Editing a minibinder against a TetR family transcriptional regulator

The starting design was a helical minibinder of 91 residues, modelled against a TetR family transcriptional regulator from Bacillota, or possibly a single domain of that protein.

Target sequence: MSNDMLTIINENYKKQDSEEEIEGLTILLDGTIKQLFDKIRVEKNYKDNNEVLRDIVFAGVNSIIKNSN

Starting binder sequence: SEEELRRRALVDPELQRALVDRFDSMMDEALRILAESGDSEEFRRRLAEAVDIGELYEIPDILFDVYLASDDPEATDRIIEYLGFMVVLSQ

Computed backbone of the complex, before any changes:
């Protein structure tokens, strides 16, 4: 059993039609994290897991803001 | 053991509530320490002094199994909340 639930890959991507590179973060969805994403996606009736990730990130930000005073 | 605690949590609502209460308390403490800390090294040091790091990761892992088995819509909200927190811890 792994304590490392999230595998995140940091890469630079080139914006379409641009010389500019941007930092990108990729989350690998396997094992338990995939099951959790799939459950959220089905319950929320989302089209794909991108919307799930947005909910999760927003929840994390809200938690920081609400507990910061 | 962790496996025994997991099996009990799947069928015992009072244990589930106790685990939720304990994790919610640790989560609140972690977020307060994050707000007070100037960098990630200070955050990790203070967090390890304030909470049991093993439980901080073990309890939500158990609760995820509970929530995956649940048909309660509140379980989905808890999954989102806890994953959002785990992202915060990943800095």

Every structure and binding outcome described here came from computational prediction, and none was measured.

The binder sat on the target mainly through three helices. On helix 2, Leu31 lay against target Ser63 and Asn67, and Leu34 against target Ile64. On helix 4, Phe64 met target Met5 and Leu36, while Leu68 met target Gln35, Leu36 and Lys39. In the following loop, Ser70 made a backbone hydrogen bond to that lysine.

On helix 5, Thr76, Ile79, Ile80 and Leu83 covered a largely nonpolar surface that included target Leu36, Ile40 and Ile56. Binder Asp77 formed a salt bridge with target Lys44, and binder Val88 rested on target Gly60 and Ile64.

1. The binder with valine in place of Leu31, threonine in place of Ala35 and leucine in place of Phe64 was a weaker predicted hit than the starting design, which served as the reference until bettered. It could not be placed on the target with confidence. Shorter side chains may have withdrawn position 31 from target Ser63 and Asn67, and position 64 from target Met5 and Leu36, but no single edit could be blamed.

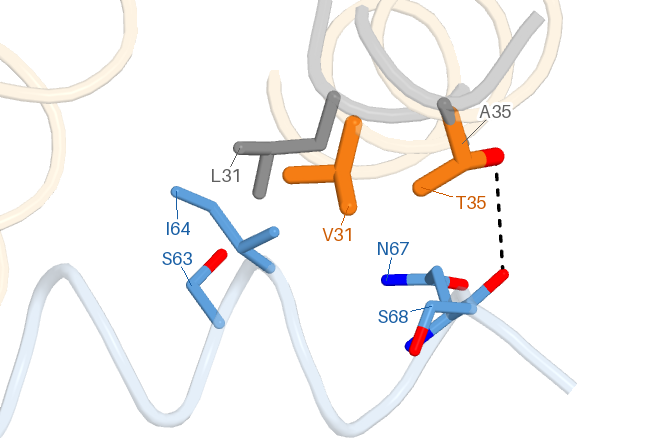
Valine in place of Leu31 and threonine in place of Ala35 near target Ser63, Ile64, Asn67 and Ser68, with old side chains gray, new ones orange and target residues blue. Only one of the repeated predictions is pictured each time, with dashes for its possible hydrogen bonds; only those that persist from model to model count as bonds in the text.

2. For the candidate with phenylalanine in place of Tyr57, the computed verdict was an equivalent binder. Tyrosine on helix 4 had only grazed target Asn3, whereas phenylalanine settled against it. The hydroxyl seemed dispensable, but the closer contact brought no clear gain, and tyrosine stayed.

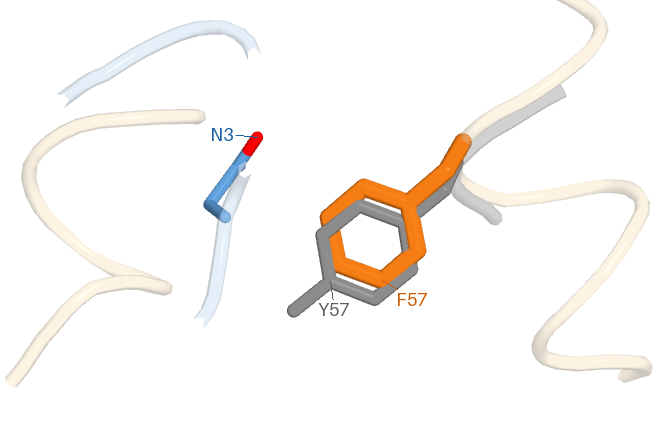
Phenylalanine in place of Tyr57, with target Asn3.

3. With glutamine in place of Leu68, the bond with the target was predicted to be weaker than in the reference. Leucine had nestled against target Gln35, Leu36 and Lys39, and the candidate had no reliable bound arrangement. A polar amide was probably a poor match for the target's leucine and the hydrocarbon stem of its lysine.

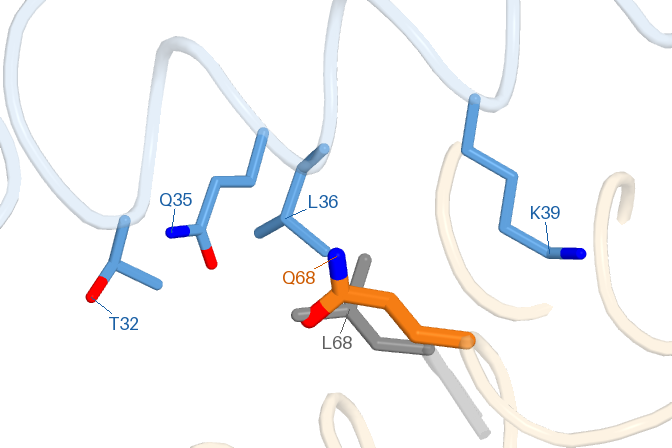
Glutamine in place of Leu68, with target Thr32, Gln35, Leu36 and Lys39.

4. Carrying methionine in place of Arg6, the modelled complex appeared about as stable as the reference. Neither side chain on helix 1 held a lasting contact with the target, which may explain why losing the charge mattered little. Binder Tyr57 picked up a contact with target Ser2, but the edit was not kept.

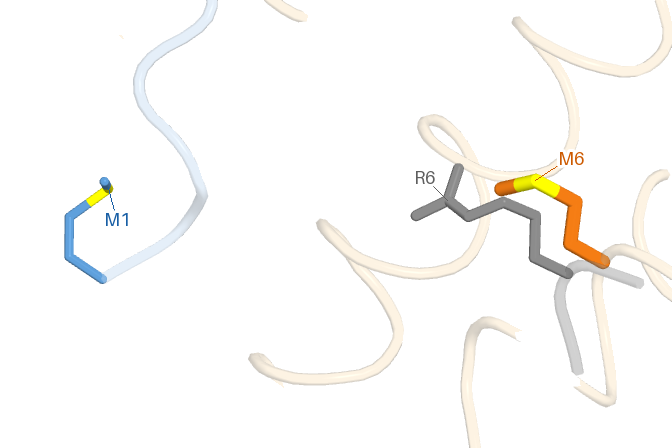
Methionine in place of Arg6, with target Met1.

5. Given leucine in place of Val87, the binder was predicted to bind the target more readily. Valine on helix 5 had only brushed target Leu6 and Ile56, while leucine packed against target Leu6 and Val57. One more carbon apparently gave it the reach to engage this hydrophobic patch. The candidate became the reference.

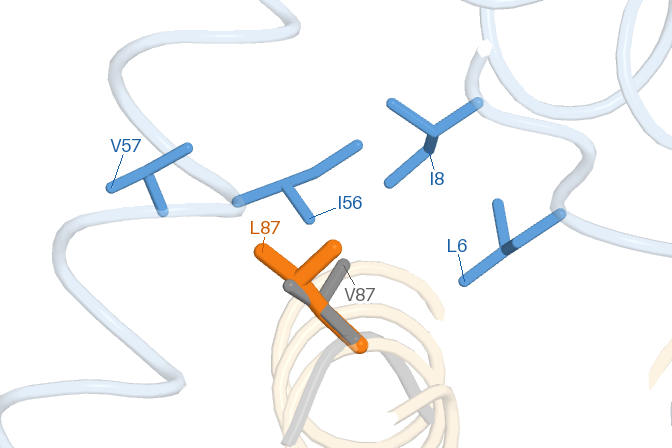
Leucine in place of Val87, with target Leu6, Ile8, Ile56 and Val57.

6. The candidate with valine in place of Ile53 was assessed next, and its predicted binding was on par with the reference. The shorter side chain on helix 4 lost its hold on target Met1, suggesting that this contact at the tip of the target's chain contributed little. Isoleucine was retained.

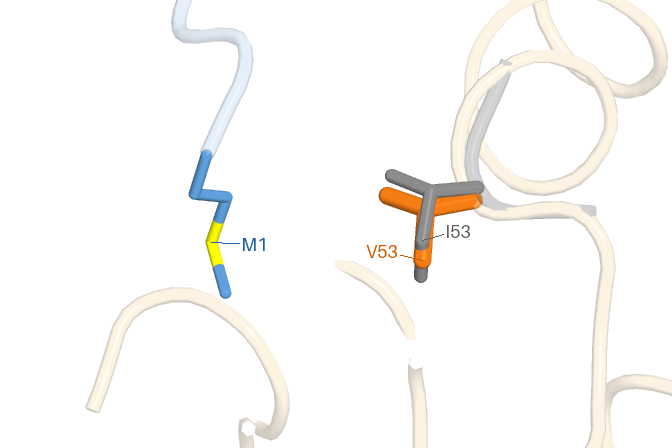
Valine in place of Ile53, with target Met1.

7. The binder with lysine in place of Thr76 was a far weaker predicted hit than the reference. Threonine had fitted against target Ile40 and Glu43, and with lysine no convincing complex emerged. Although a nearby glutamate might seem to invite a positive charge, the long side chain may have lacked room or been repelled by target Lys39 and Lys44.

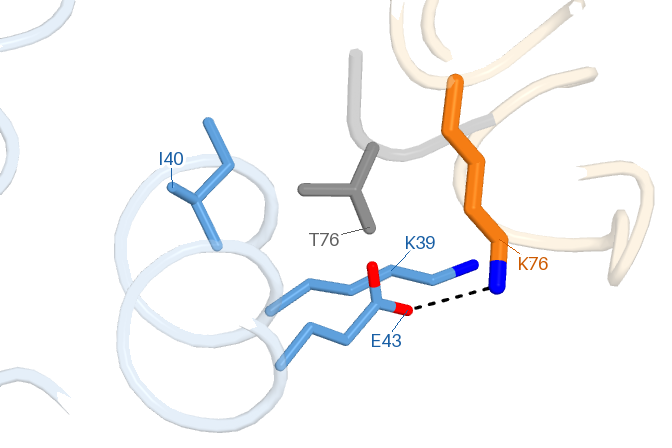
Lysine in place of Thr76, with target Lys39, Ile40 and Glu43.

8. For methionine in place of Glu58, the computed verdict was a binder equivalent to the reference. Although this position lay on helix 4, neither residue engaged the target consistently, so the added hydrophobic surface presumably had nothing to cover. The edit was left behind.

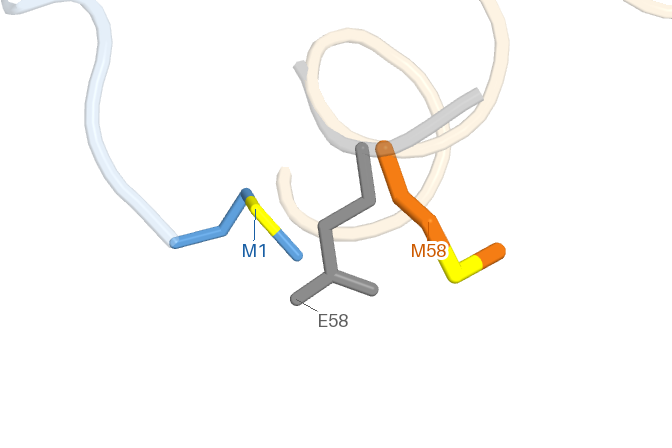
Methionine in place of Glu58, with target Met1.

9. With valine in place of Ala35, the bond with the target was predicted to be stronger than in the reference. Alanine had scarcely reached target Asn67 and Ser68, whereas valine sat against Ser68, probably filling a small gap beside helix 2. Binder Tyr57 lost a contact with target Asn3. This candidate, which also carried Leu87, became the reference.

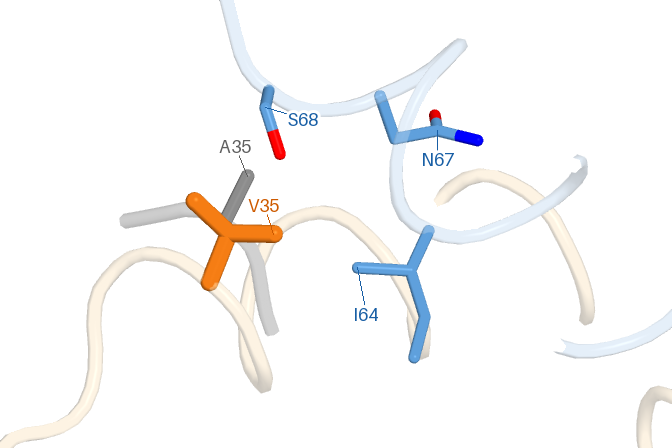
Valine in place of Ala35, with target Ile64, Asn67 and Ser68.

10. Carrying tyrosine in place of Leu34, the modelled complex appeared less stable than the reference. Leucine had no persistent target contact in that reference, while tyrosine lay against target Ile64, so the contacts did not explain the decline. The bulky ring may have fitted poorly among the binder's own helices.

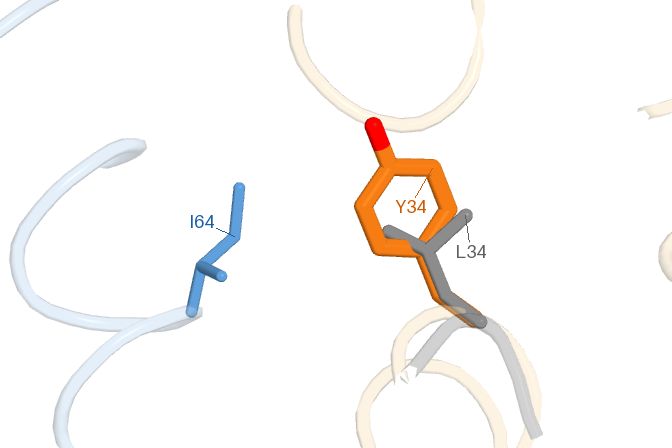
Tyrosine in place of Leu34, with target Ile64.

11. Given glutamine in place of Val88, the binder was expected to bind the target less readily. Glutamine kept the contact with target Ile64 but lost that with Gly60, and the return of binder Leu34 to target Ile64 did not compensate. Glycine leaves a shallow hollow on a helix, which likely suited a branched nonpolar group better than a flexible amide.

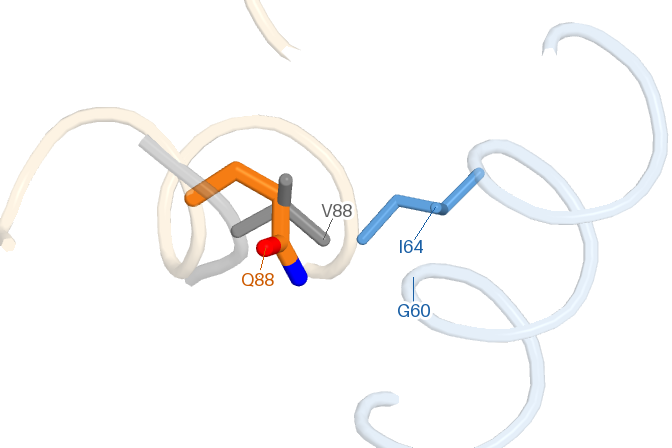
Glutamine in place of Val88, with target Gly60 and Ile64.

12. When threonine in place of Asp61 was assessed, predicted binding was on par with the reference. Threonine on helix 4 leaned on target Met5, which aspartate had only skimmed, and binder Tyr57 gained a hydrogen bond to the backbone of target Met1. Extra contacts near the target's amino terminus again seemed worth little, and the reference stood.

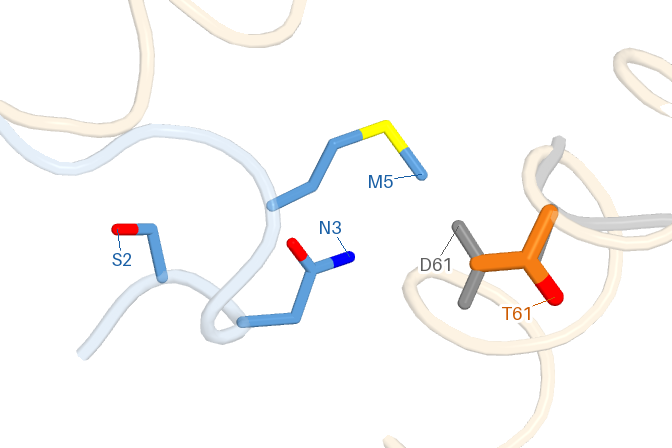
Threonine in place of Asp61, with target Ser2, Asn3 and Met5.

13. The binder with tyrosine in place of Val35 was a weaker predicted hit than the reference. Both residues touched target Ser68, so the large ring found no new partner. Together with the alanine comparison, this suggested a site with room for a modest side chain but little use for aromatic bulk.

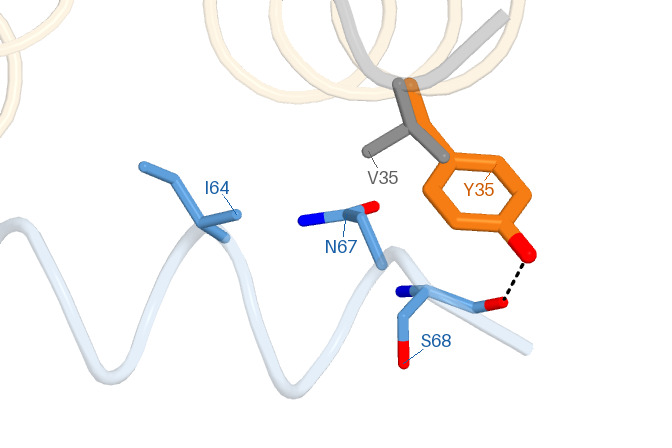
Tyrosine in place of Val35, with target Ile64, Asn67 and Ser68.

14. For the candidate with glycine in place of Glu36, lysine in place of Arg44 and isoleucine in place of Val88, the computed verdict was an improved binder. Binder positions 36 and 44 had no regular target contact before or after, and isoleucine kept valine's partners, target Gly60 and Ile64. Elsewhere, binder Tyr67 gained contacts with target Leu36 and Lys39, and binder Leu68 a backbone hydrogen bond to that lysine, while binder Ile79 let go of target Leu36, Lys39 and Ile40. Fuller packing at position 88 or this shift toward helix 4 may have helped, but no edit was tested alone. All three passed into the new reference.

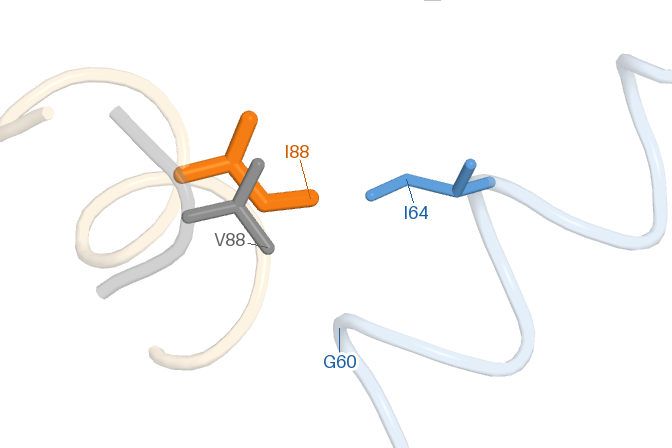
Isoleucine in place of Val88, with target Gly60 and Ile64.

15. With aspartate in place of Leu34, the bond with the target was predicted to be far weaker than in the reference. Leucine had rested on target Ile64, but aspartate found no stable partner. Binder Val35 also came away from target Asn67 and Ser68, and binder Leu68 lost its backbone hydrogen bond to target Lys39. A charge in this nonpolar spot seemed to unsettle the wider interface.

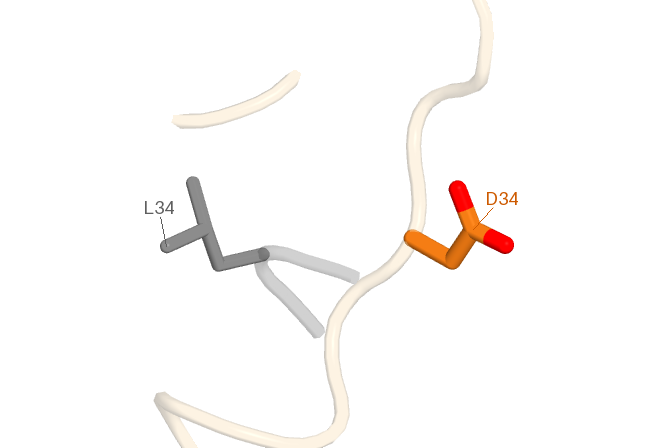
Aspartate in place of Leu34, with the old binder laid onto the new pose and no target residue near enough to draw.

16. Carrying leucine in place of Arg32, isoleucine in place of Val35 and serine in place of Leu68, the modelled complex appeared far less stable than the reference. No trustworthy placement was found. Arginine had only grazed target Asn67, while valine had met target Asn67 and Ser68. Losing the leucine against target Gln35, Leu36 and Lys39 was a plausible cause, given the glutamine result at position 68, but the three effects could not be separated.

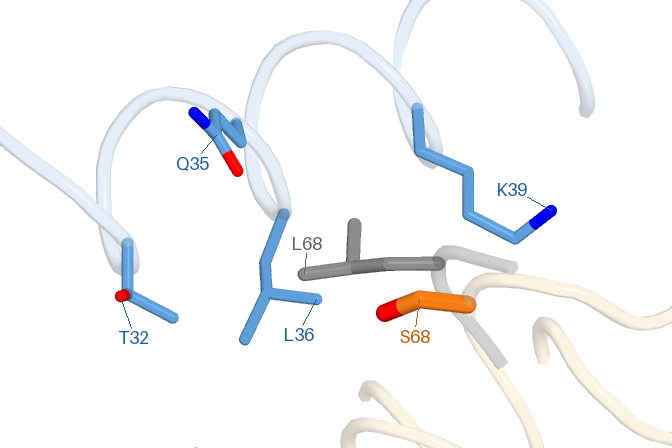
Serine in place of Leu68, with target Thr32, Gln35, Leu36 and Lys39.

The best design overall was candidate 14, which differed from the start by Val35, Gly36, Lys44, Leu87 and Ile88. Its predicted binding was far better than that of the starting design, although confidence in the modelled interface was only moderate.

Final binder sequence: SEEELRRRALVDPELQRALVDRFDSMMDEALRILVGSGDSEEFKRRLAEAVDIGELYEIPDILFDVYLASDDPEATDRIIEYLGFMLILSQ

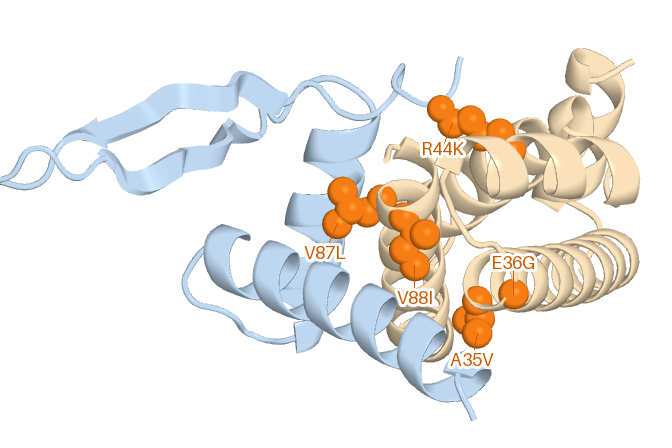
The whole final complex, with the target pale blue, the binder pale orange and the side chains that differ from the start as orange spheres.

The predictions favored a binder that covered the target's helices with nonpolar side chains of well-matched size. Binder Phe64, Tyr67, Leu68 and Leu83 gathered around target Leu36, and binder Thr76 and Ile80 covered target Ile40. Backbone hydrogen bonds to target Lys39 and the salt bridge from binder Asp77 to target Lys44 accompanied this packing. Binder Leu31, Leu34, Val35 and Ile88 held the target's stretch from Gly60 to Ser68.

On the binder, the favored choices were leucine at 34 and 68, compact valine at 35, small threonine at 76 and a branched hydrophobic residue at 88. Leucine was preferred to valine at 87, although its contacts were not among the steady ones in the final model. The predictions argued against aspartate at 34, lysine at 76, glutamine at 68 or 88, and tyrosine at 34 or 35. They were largely indifferent to single edits at 6, 53, 57, 58 and 61, which met only the target's first few residues or none at all.